The target was a polymer-forming cytoskeletal protein from Clostridium botulinum. Its binding site lay across a series of strands and their adjoining loops.

Target sequence: MLKGVINVIIDDKYMINESIKENIEVIKEGQLEIHGILTGDIYLKDNASLEHHGIINGSIYLYDNSKATLHGTINGDVINKGGTLEILGIVDEKVININGKTIINKDAIVGKERYIETVEL

Starting antibody Fv: VH: EVQLVQSGAEVKKPGESLKISCKGSGYNFTKSFMGWVRQMPGKGLEWMGIIFPQSPHGRYSPSFQGQVTISADKSITTAYLQWSSLKASDTAMYYCARVDVNSDTLLVRLWGQGTLVTVSS VL: DIVMTQTPLSSPVTLGQPASISCRSSQSLYNSVDINVLSWLQQRPGQPPRLLIYEASNRASGVPDRFSGSGAGTDFTLKISRVEAEDVGVYYCMQYYDIIRTFGGGTKVEIK

The two are predicted to dock like this:
């Protein structure tokens, strides 16, 4: 699956309960909720939101005014380019704050580091 | 070795509360889902629900939504199944089931030994 | 919910003879990477369920080769080529397409 190629566009409330392989763009205040496994990248634009309670094999990109609450595991990077990002679970690679607000909660794991206190990047 | 060890048998009266446990060991508890399955006497298997231990909430089969609470305590690698008010019809064997996660599927490979719950006047 | 329909309910078999169990799902069990996410479980009397077959046709570790799974999409079959006394029990199909699983009704295999 090619990085950056959008397979699915979501502009409403949508829940993933299965194992799927798709790159997903969430737009127009769409609300994505993940409880299964997503293999692919997620792009959050136009005030979109993500609630993650499962496993993502891929990277997450937050654009202006987007929001993500990440309880689950991300096997990839999480890159904030202008949204509000809260990390509560596990990010296997990097969390990068380019713009916006990024909070890494106590007990979250980023790379190999477990956070002993909540920090804002 | 990967193990699921459930709490011991319970004899209860209708209206009592109960919380039974399933302790997982030998694997990364927070990166696997845990399911709960009911088997009424002489009947088949019924999936009750599932939890990703990093998530604050479980997900439930429709017939069990609002009837039980599934939870997990990551610090002691233990999942729980809980009733606020037992009924005689809750008499059953209850199994926990570890969902093995790979990039493509959510397979149940391992089952606990079961916890017999008997609810009678 | 994905409905799993399993037949027969009971399969009395002469020792050493074959048994065949059918499972039909209400929707295709091909996932997004073309894996049939169907498993078969064995439950011997007084024991917890045990995984026999996953991905419709793959035997789990330690499962004898007299057990075989076949089928795709919505129709699946478990076969026991030569039933032995230790094979007595109840067999279930289970879909693992959705995190909320569903089971077939079970097939009791017994020696007649």
């Amino acid at each position: 699956m090619l990085k950056g190629v959008i397979n699915v566009i979501i502009d409403d409330k949508y829940m993933i309960n299965e194992s799927i392989k798709e790159n997903i763009e969430v737009i127009k205040e769409g609300q994505l909720e993940i409880h299964g496994i997503l293999t692919g990248d997620i792009y959050l634009k136009d005030n979109a939101s993500l609630e993650h309670h499962g496993i993502i094999n891929g990277s997450i990109y937050l654009y202006d005014n987007s929001k993500a609450t990440l309880h689950g595991t991300i096997n990839g990077d999480v890159i904030n380019k202008g949204g509000t990002l809260e990390i509560l679970g596990i990010v296997d690679e990097k969390v990068i704050n380019i713009n916006g607000k990024t909070i890494i909660n106590k007990d979250a794991i980023v790379g190999k580091e477990r956070y002993i206190e909540t920090v804002e990047l | 070795e990967v193990q699921l060890v459930q709490s011991g048998a319970e004899v209860k009266k209708p209206g009592e509360s109960l919380k039974i446990s399933c302790k997982g060991s030998g694997y990364n508890f927070t990166k696997s889902f845990m399911g709960w399955v009911r088997q009424m006497p002489g009947k088949g298997l019924e999936w009750m629900g599932i939890i990703f231990p990093q998530s604050p909430h479980g997900r439930y089969s429709p017939s069990f939504q609002g009837q039980v609470t599934i939870s997990a305590d990551k610090s002691i690698t233990t999942a729980y199944l809980q009733w606020s008010s037992l009924k005689a019809s809750d008499t059953a064997m209850y199994y926990c089931a570890r969902v093995d996660v790979n990039s493509d599927t959510l397979l149940v490979r391992l089952w606990g030994q079961g916890t017999l719950v008997t609810v009678s006047s | 919910d994905i409905v799993m329909t399993q037949t027969p309910l009971s399969s009395p078999v002469t020792l050493g003879q074959p048994a065949s169990i059918s499972c039909r799902s209400s929707q295709s069990l091909y996932n997004s990477v073309d894996i049939n996410v169907l498993s078969w479980l064995q439950q011997r009397p007084g024991q917890p369920p045990r995984l026999l077959i996953y991905e419709a046709s793959n035997r789990a570790s330690g499962v004898p080769d007299r057990f075989s799974g076949s089928g795709a999409g919505t129709d699946f079959t478990l076969k026991i080529s030569r039933v032995e006394a230790e094979d007595v029990g109840v067999y279930y199909c289970m879909q693992y397409y959705d995190i909320i699983r569903t089971f077939g009704g079970g097939t009791k295999v017994e020696i007649k």

Residues are numbered sequentially along each chain shown, not by an antibody scheme. All structures and binding outcomes here were computed, and none came from an assay.

In the starting model, CDR-H2 covered the target around His53, Ile55 and Thr73, CDR-H3 reached Ser19 and Ile37, and the light-chain loops followed the target from Asn17 to Lys21. Each round mutated the baseline, meaning the best design up to that point.

## Round 1

Heavy-chain D104E was paired with light-chain D98G. Asp104 had made a backbone hydrogen bond to target Ser19, while Asp98 had only grazed target Asn17. Due to these mutations, the predicted interaction was severely undermined. The Fv could not be placed reliably, so no contacts showed which change was responsible.

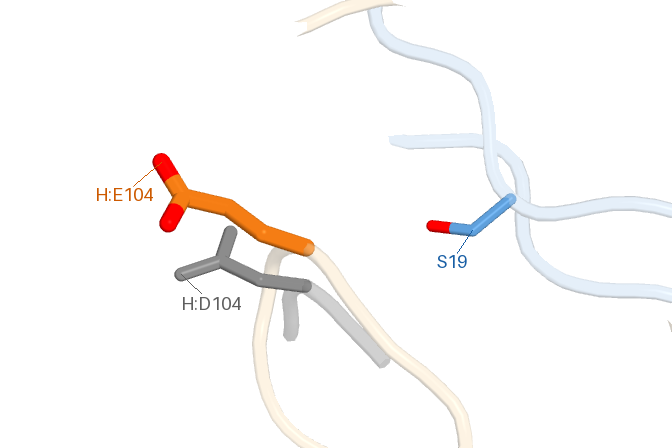
Heavy-chain D104E near target Ser19, with the old side chain gray, the new one orange and the target residue blue. These views use one predicted model apiece and draw its polar contacts as dashes; only those that persist from model to model count as bonds in the text.

## Round 2

Heavy-chain P56H replaced a proline resting on target His71, and light-chain D98M replaced the aspartate beside target Asn17. The predicted affinity class for the pair was heavily compromised. No dependable binding orientation emerged. Proline restricts the backbone, so its loss may have altered CDR-H2, although neither mutation was tested alone.

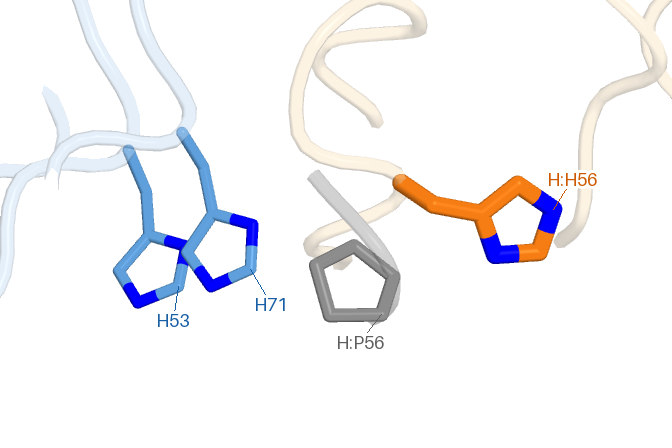
Heavy-chain P56H laid onto the earlier design's pose, with target His53 and His71.

## Round 3

Heavy-chain K31R changed a CDR-H1 lysine that had brushed target Ile55, Thr73 and Ile90. The consequence for binding was a predicted improvement, and K31R entered the baseline.

Arg31 formed a salt bridge with target Asp92 and a hydrogen bond to target Asn75. Both side chains are positive, so the gain probably came from arginine's longer reach and its broad, hydrogen-bonding guanidinium group.

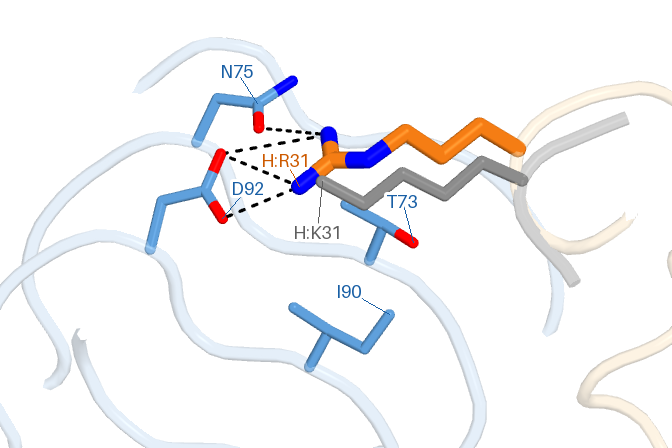
Heavy-chain K31R with target Thr73, Asn75, Ile90 and Asp92.

## Round 4

Heavy-chain F33Q/S55G replaced a ring lying against target His35, Gly36 and Ile55, and a serine hydrogen-bonded to target His53. With these mutations, the binder was predicted to grip the target far worse. Its position became uncertain. Losing aromatic packing and a hydroxyl together was a plausible cause, but their shares could not be separated.

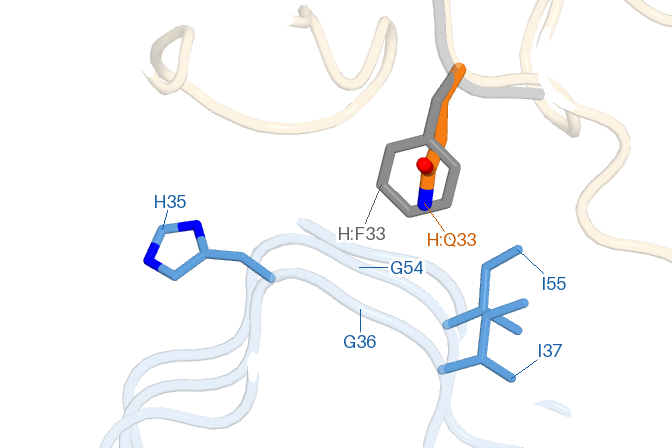
Heavy-chain F33Q overlaid on the earlier design's pose, near target His35, Gly36 and Ile55.

## Round 5

Heavy-chain F52A shortened a CDR-H2 residue that had covered target His53, Gly54, Ile55 and Gly72. With F52A, the modelled complex seemed much more loosely bound, and no credible arrangement was found. Glycines leave the backbone exposed for a flat ring to lie on, and alanine was probably too small to cover that surface.

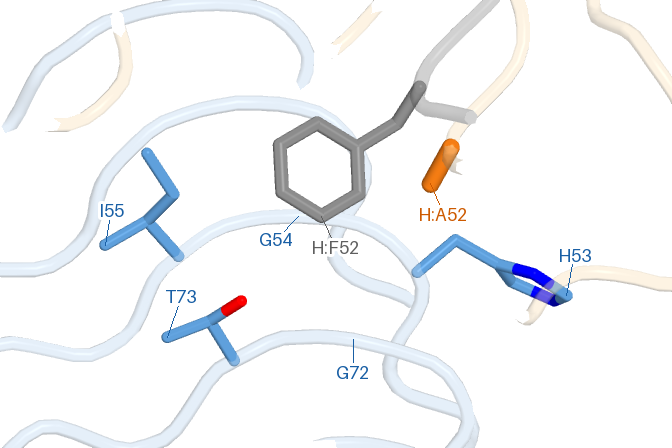
Heavy-chain F52A with target His53, Gly54, Ile55 and Gly72.

## Round 6

Heavy-chain F33L/V101M came with light-chain V33Y. Phe33 had contacted target His35, Gly36 and Ile55, Val101 target Ile37 and Ile55, and Val33 target Lys21. Relative to the baseline, the combination lowered predicted affinity.

Met101 kept valine's partners, and light-chain Tyr33 added a hydrogen bond to target Thr39. However, heavy-chain Leu33 scarcely reached target His35, and heavy-chain Phe52 lost its contact with target Gly54 and Ile55. Poorer central packing may have outweighed the new bond.

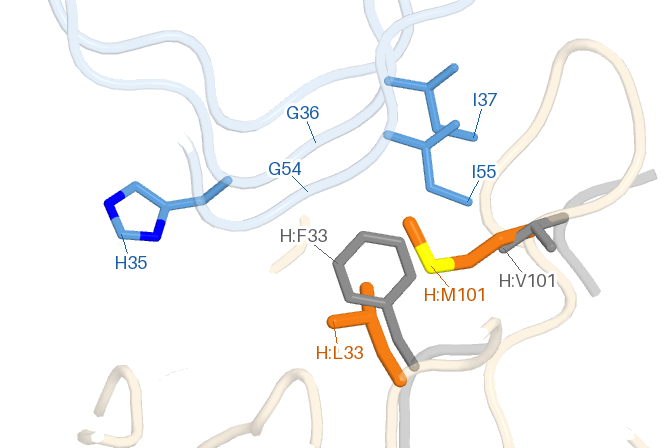
Heavy-chain F33L/V101M with target His35, Gly36, Ile37 and Ile55.

## Round 7

The mutations were heavy-chain F52Y/Q54R/S103D. Phe52 had covered the patch around target Gly54, Gln54 had hydrogen-bonded to target Thr73 and the Ile90 backbone, and Ser103 had made no lasting contact. Due to this set, the predicted interaction was reinforced, and all three were carried forward.

Tyr52 preserved the ring's packing while also touching and hydrogen-bonding to target Thr73. Arg54 bonded to the backbone of target Leu88 and Asp107 and lay against Gly89 and Ile90. Asp103 found no steady partner. Adding a hydroxyl without sacrificing the ring plausibly helped, but no single mutation could be credited.

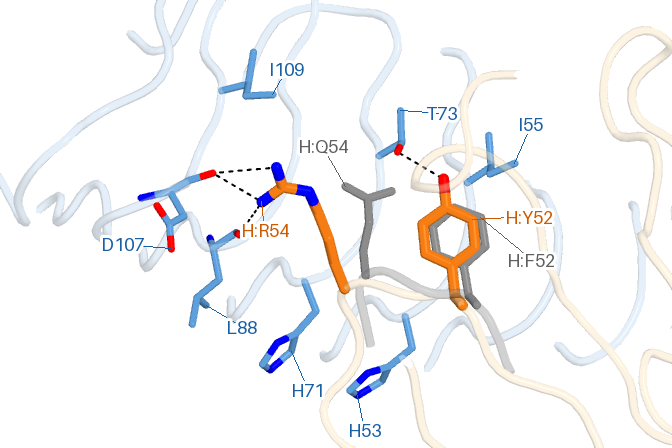
Heavy-chain F52Y/Q54R with target His53, Ile55, Thr73, Leu88 and Asp107.

## Round 8

Light-chain Y97R replaced a CDR-L3 tyrosine lying against target Glu18. Its predicted affinity class was sharply compromised. Arg97 stayed on Glu18 and formed a salt bridge with it, but heavy-chain Phe33 and Tyr52 lost contact with target Gly36 and Gly54, respectively. The new charge pair may have come at the price of shifting the Fv.

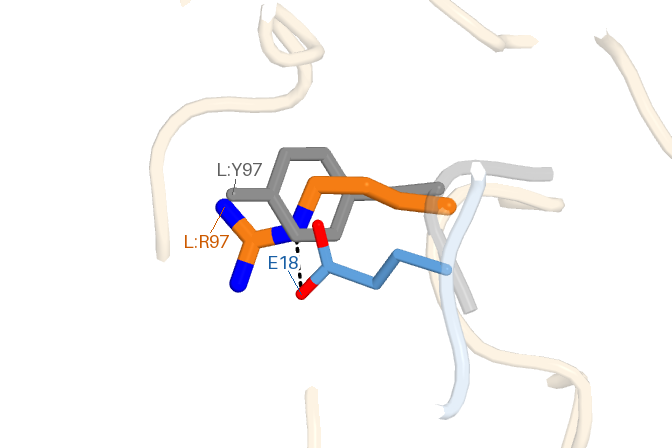
Light-chain Y97R with target Glu18.

## Round 9

Heavy-chain R54F was combined with light-chain N31L. Arg54 had bonded to the backbone of target Leu88 and Asp107, and Asn31 had skimmed target Ser19. As a consequence, computed binding worsened greatly.

Phe54 touched only target Ile90, Leu31 remained marginal, and heavy-chain Arg31 lost its salt bridge to target Asp92. The rigid ring may have disturbed that region, although an effect of N31L on CDR-L1 could not be excluded.

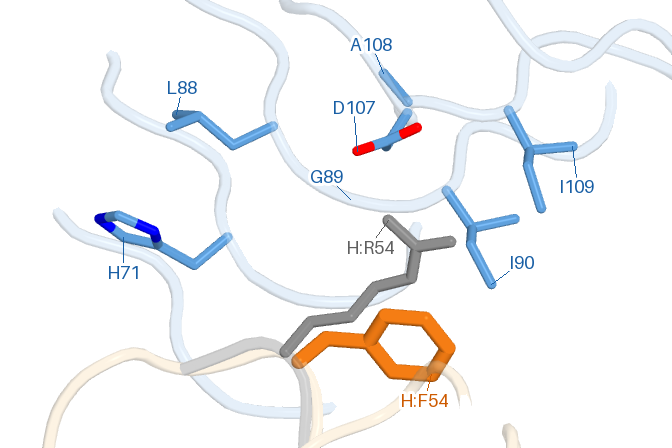
Heavy-chain R54F with target Leu88, Gly89, Ile90 and Asp107.

## Round 10

Heavy-chain D104E was tried alone. Asp104, in CDR-H3, had a backbone hydrogen bond to target Ser19 and another bond to target Asn57. With D104E, the binder was expected to grip about the same, and the baseline kept aspartate.

Glu104 retained the backbone bond and traded target Asn57 for a salt bridge with Lys21 and contact with Thr39, apparently an even exchange. This cast suspicion on light-chain D98G in round 1, though the baseline had since changed.

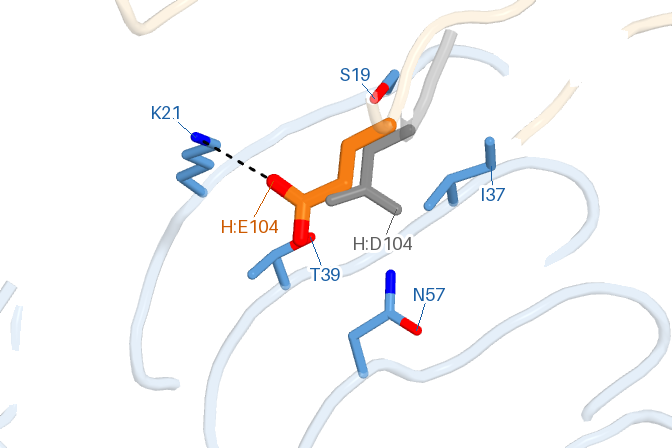
Heavy-chain D104E with target Ser19, Lys21, Thr39 and Asn57.

## Round 11

Heavy-chain F33L accompanied light-chain S32N. Phe33 had covered target His35, Gly36, Gly54 and Ile55, while Ser32 had touched target Ile20 and bonded to the Lys21 backbone. With both mutations, the modelled complex seemed far more loosely bound.

Asn32 kept serine's contacts and added a hydrogen bond to target Glu22, but Leu33 again only grazed target His35. Leucine's inability to replace the flat ring was the likelier cause.

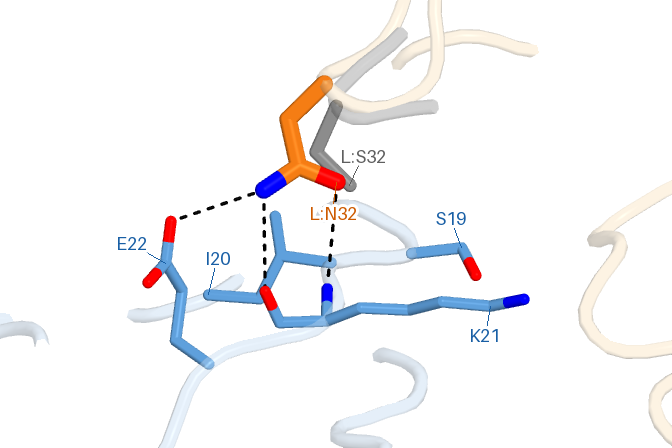
Light-chain S32N with target Ile20, Lys21 and Glu22.

## Round 12

Heavy-chain V101E/T105F altered CDR-H3, where Val101 had sat against target Ile37 and Ile55, and Thr105 had just reached Ile37. Against the baseline, the pair lowered predicted affinity steeply. No trustworthy pose remained. Burying a charge against isoleucines was probably costly, and the bulk of Phe105 may have contributed.

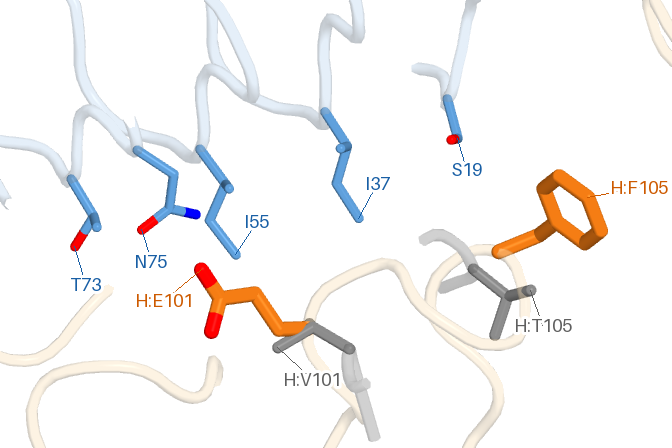
Heavy-chain V101E/T105F placed on the earlier design's pose, near target Ser19, Ile37 and Ile55.

## Round 13

Heavy-chain R54L was paired with light-chain V33F. Arg54 had contacted target Leu88, Gly89, Ile90 and Asp107, and Val33 had leaned on target Lys21. Due to these mutations, the predicted interaction was reinforced, and both joined the baseline.

Leu54 kept only the contact with target Ile90, suggesting that arginine's hydrogen bonds were dispensable. Light-chain Phe33 spread across target Ile20, Lys21 and Thr39. Broader nonpolar packing could explain the gain, but neither mutation was isolated.

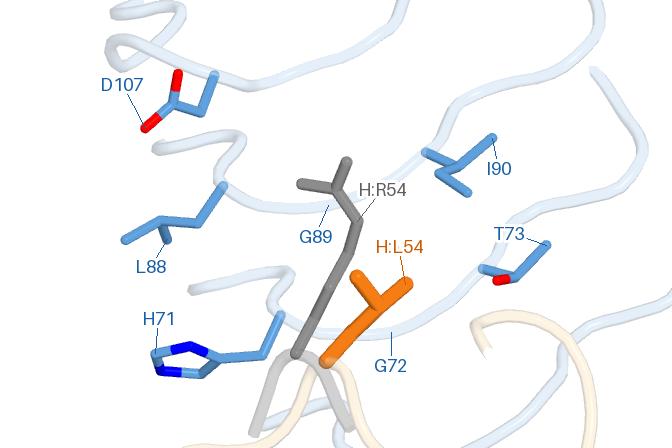
Heavy-chain R54L with target Leu88, Gly89, Ile90 and Asp107.

## Round 14

Light-chain S32R replaced a small CDR-L1 residue touching target Ile20. The computed affinity class for S32R was severely compromised. Arg32 kept that contact and gained a salt bridge to target Glu22, but heavy-chain Tyr52 and Val101 lost packing against target Thr73 and Ile55, respectively. As in round 8, accommodating a light-chain arginine seemed to unsettle the heavy-chain contacts.

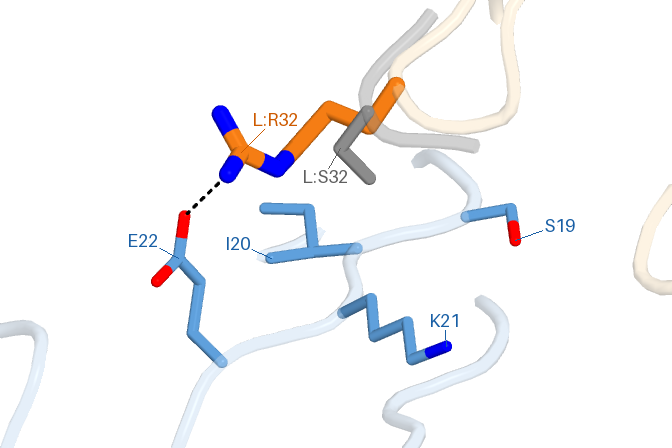
Light-chain S32R with target Ile20, Lys21 and Glu22.

## Round 15

Heavy-chain F33L came with light-chain Y97L/D98F. Phe33 had lain on target Gly36, Gly54 and Ile55, Tyr97 on target Glu18, and Asp98 loosely beside target Asn17. The predicted consequence was much worse binding.

Both leucines made only glancing contact, and heavy-chain Tyr52 lost much of its packing. Phe98 reached target Glu18, which apparently could not make up for the rings removed.

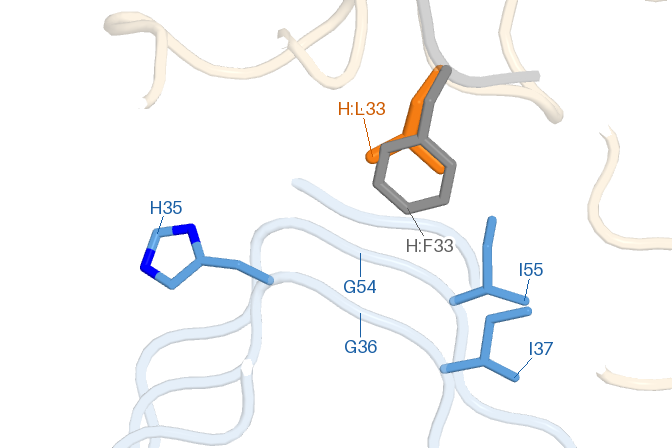
Heavy-chain F33L with target His35, Gly36, Gly54 and Ile55.

## Round 16

Heavy-chain Y52T/T105M was combined with light-chain D98S. Tyr52 had spanned target His53 to Ile55, Gly72 and Thr73, whereas the other two residues had hardly met the target. With this set, the binder was predicted to grip worse.

Thr52 made only a hydrogen bond to the backbone of target His53, and Met105 and Ser98 stayed marginal. Loss of the ring was the likely reason, consistent with F52A.

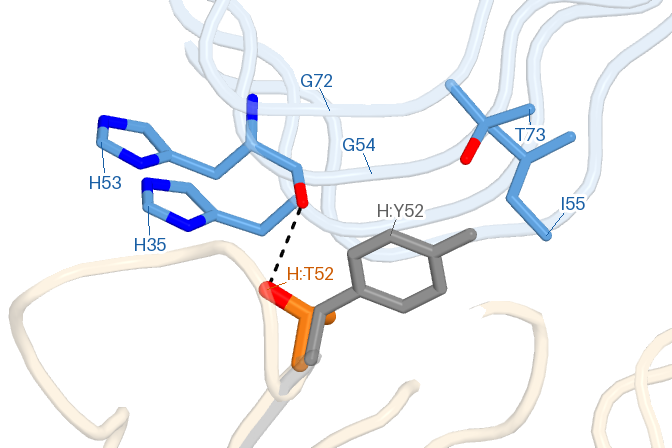
Heavy-chain Y52T with target His53, Gly54, Ile55, Gly72 and Thr73.

## Round 17

Heavy-chain R31H replaced the arginine that had formed a salt bridge with target Asp92. With R31H, the modelled complex seemed more loosely bound. His31 held no stable contact, probably because histidine is shorter and mostly uncharged at neutral pH.

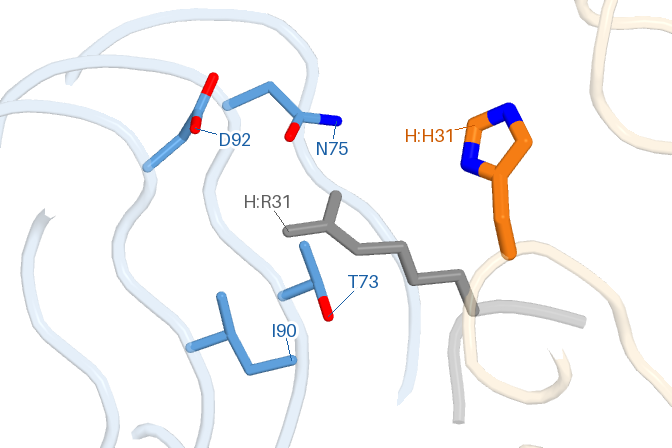
Heavy-chain R31H with target Thr73, Asn75, Ile90 and Asp92.

## Final design

The best design came from round 13. It carried heavy-chain K31R/F52Y/Q54L/S103D and light-chain V33F. Its interface was modelled with confidence, and its predicted binding was far better than at the start.

Final sequence: VH: EVQLVQSGAEVKKPGESLKISCKGSGYNFTRSFMGWVRQMPGKGLEWMGIIYPLSPHGRYSPSFQGQVTISADKSITTAYLQWSSLKASDTAMYYCARVDVNDDTLLVRLWGQGTLVTVSS VL: DIVMTQTPLSSPVTLGQPASISCRSSQSLYNSFDINVLSWLQQRPGQPPRLLIYEASNRASGVPDRFSGSGAGTDFTLKISRVEAEDVGVYYCMQYYDIIRTFGGGTKVEIK

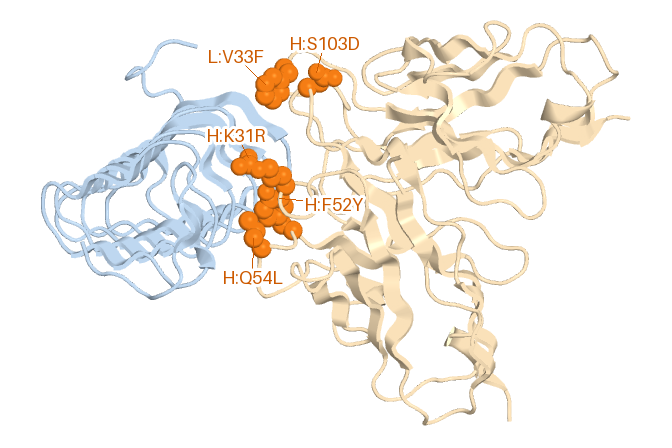
The final complex, with the target pale blue, the binder pale orange and side chains that differ from the start as orange spheres.

## What the predictions favored

The predictions favored aromatic rings at heavy-chain positions 33 and 52, over the target surface formed by Gly36, Gly54, Ile55 and Gly72. Every variant lacking either ring fared worse, although only position 52 was tested alone. Arginine at heavy-chain position 31, reaching target Asp92, outperformed both lysine and histidine in single mutations.

With less certainty, they favored heavy-chain Leu54 on target Ile90, heavy-chain Val101 on target Ile37 and Ile55, and light-chain Phe33 across target Ile20, Lys21 and Thr39. Heavy-chain position 104 accepted either acidic residue. Heavy-chain Ser55 and Pro56 and light-chain Asp98 were changed only in losing combinations, so keeping them was the cautious choice.

The predictions also favored keeping the small Ser32 and aromatic Tyr97 in the light chain. The changes to avoid were arginine at either position, loss of the central rings and, probably, a charge at heavy-chain position 101. Added salt bridges and hydrogen bonds did not improve predicted binding when the central heavy-chain packing was lost.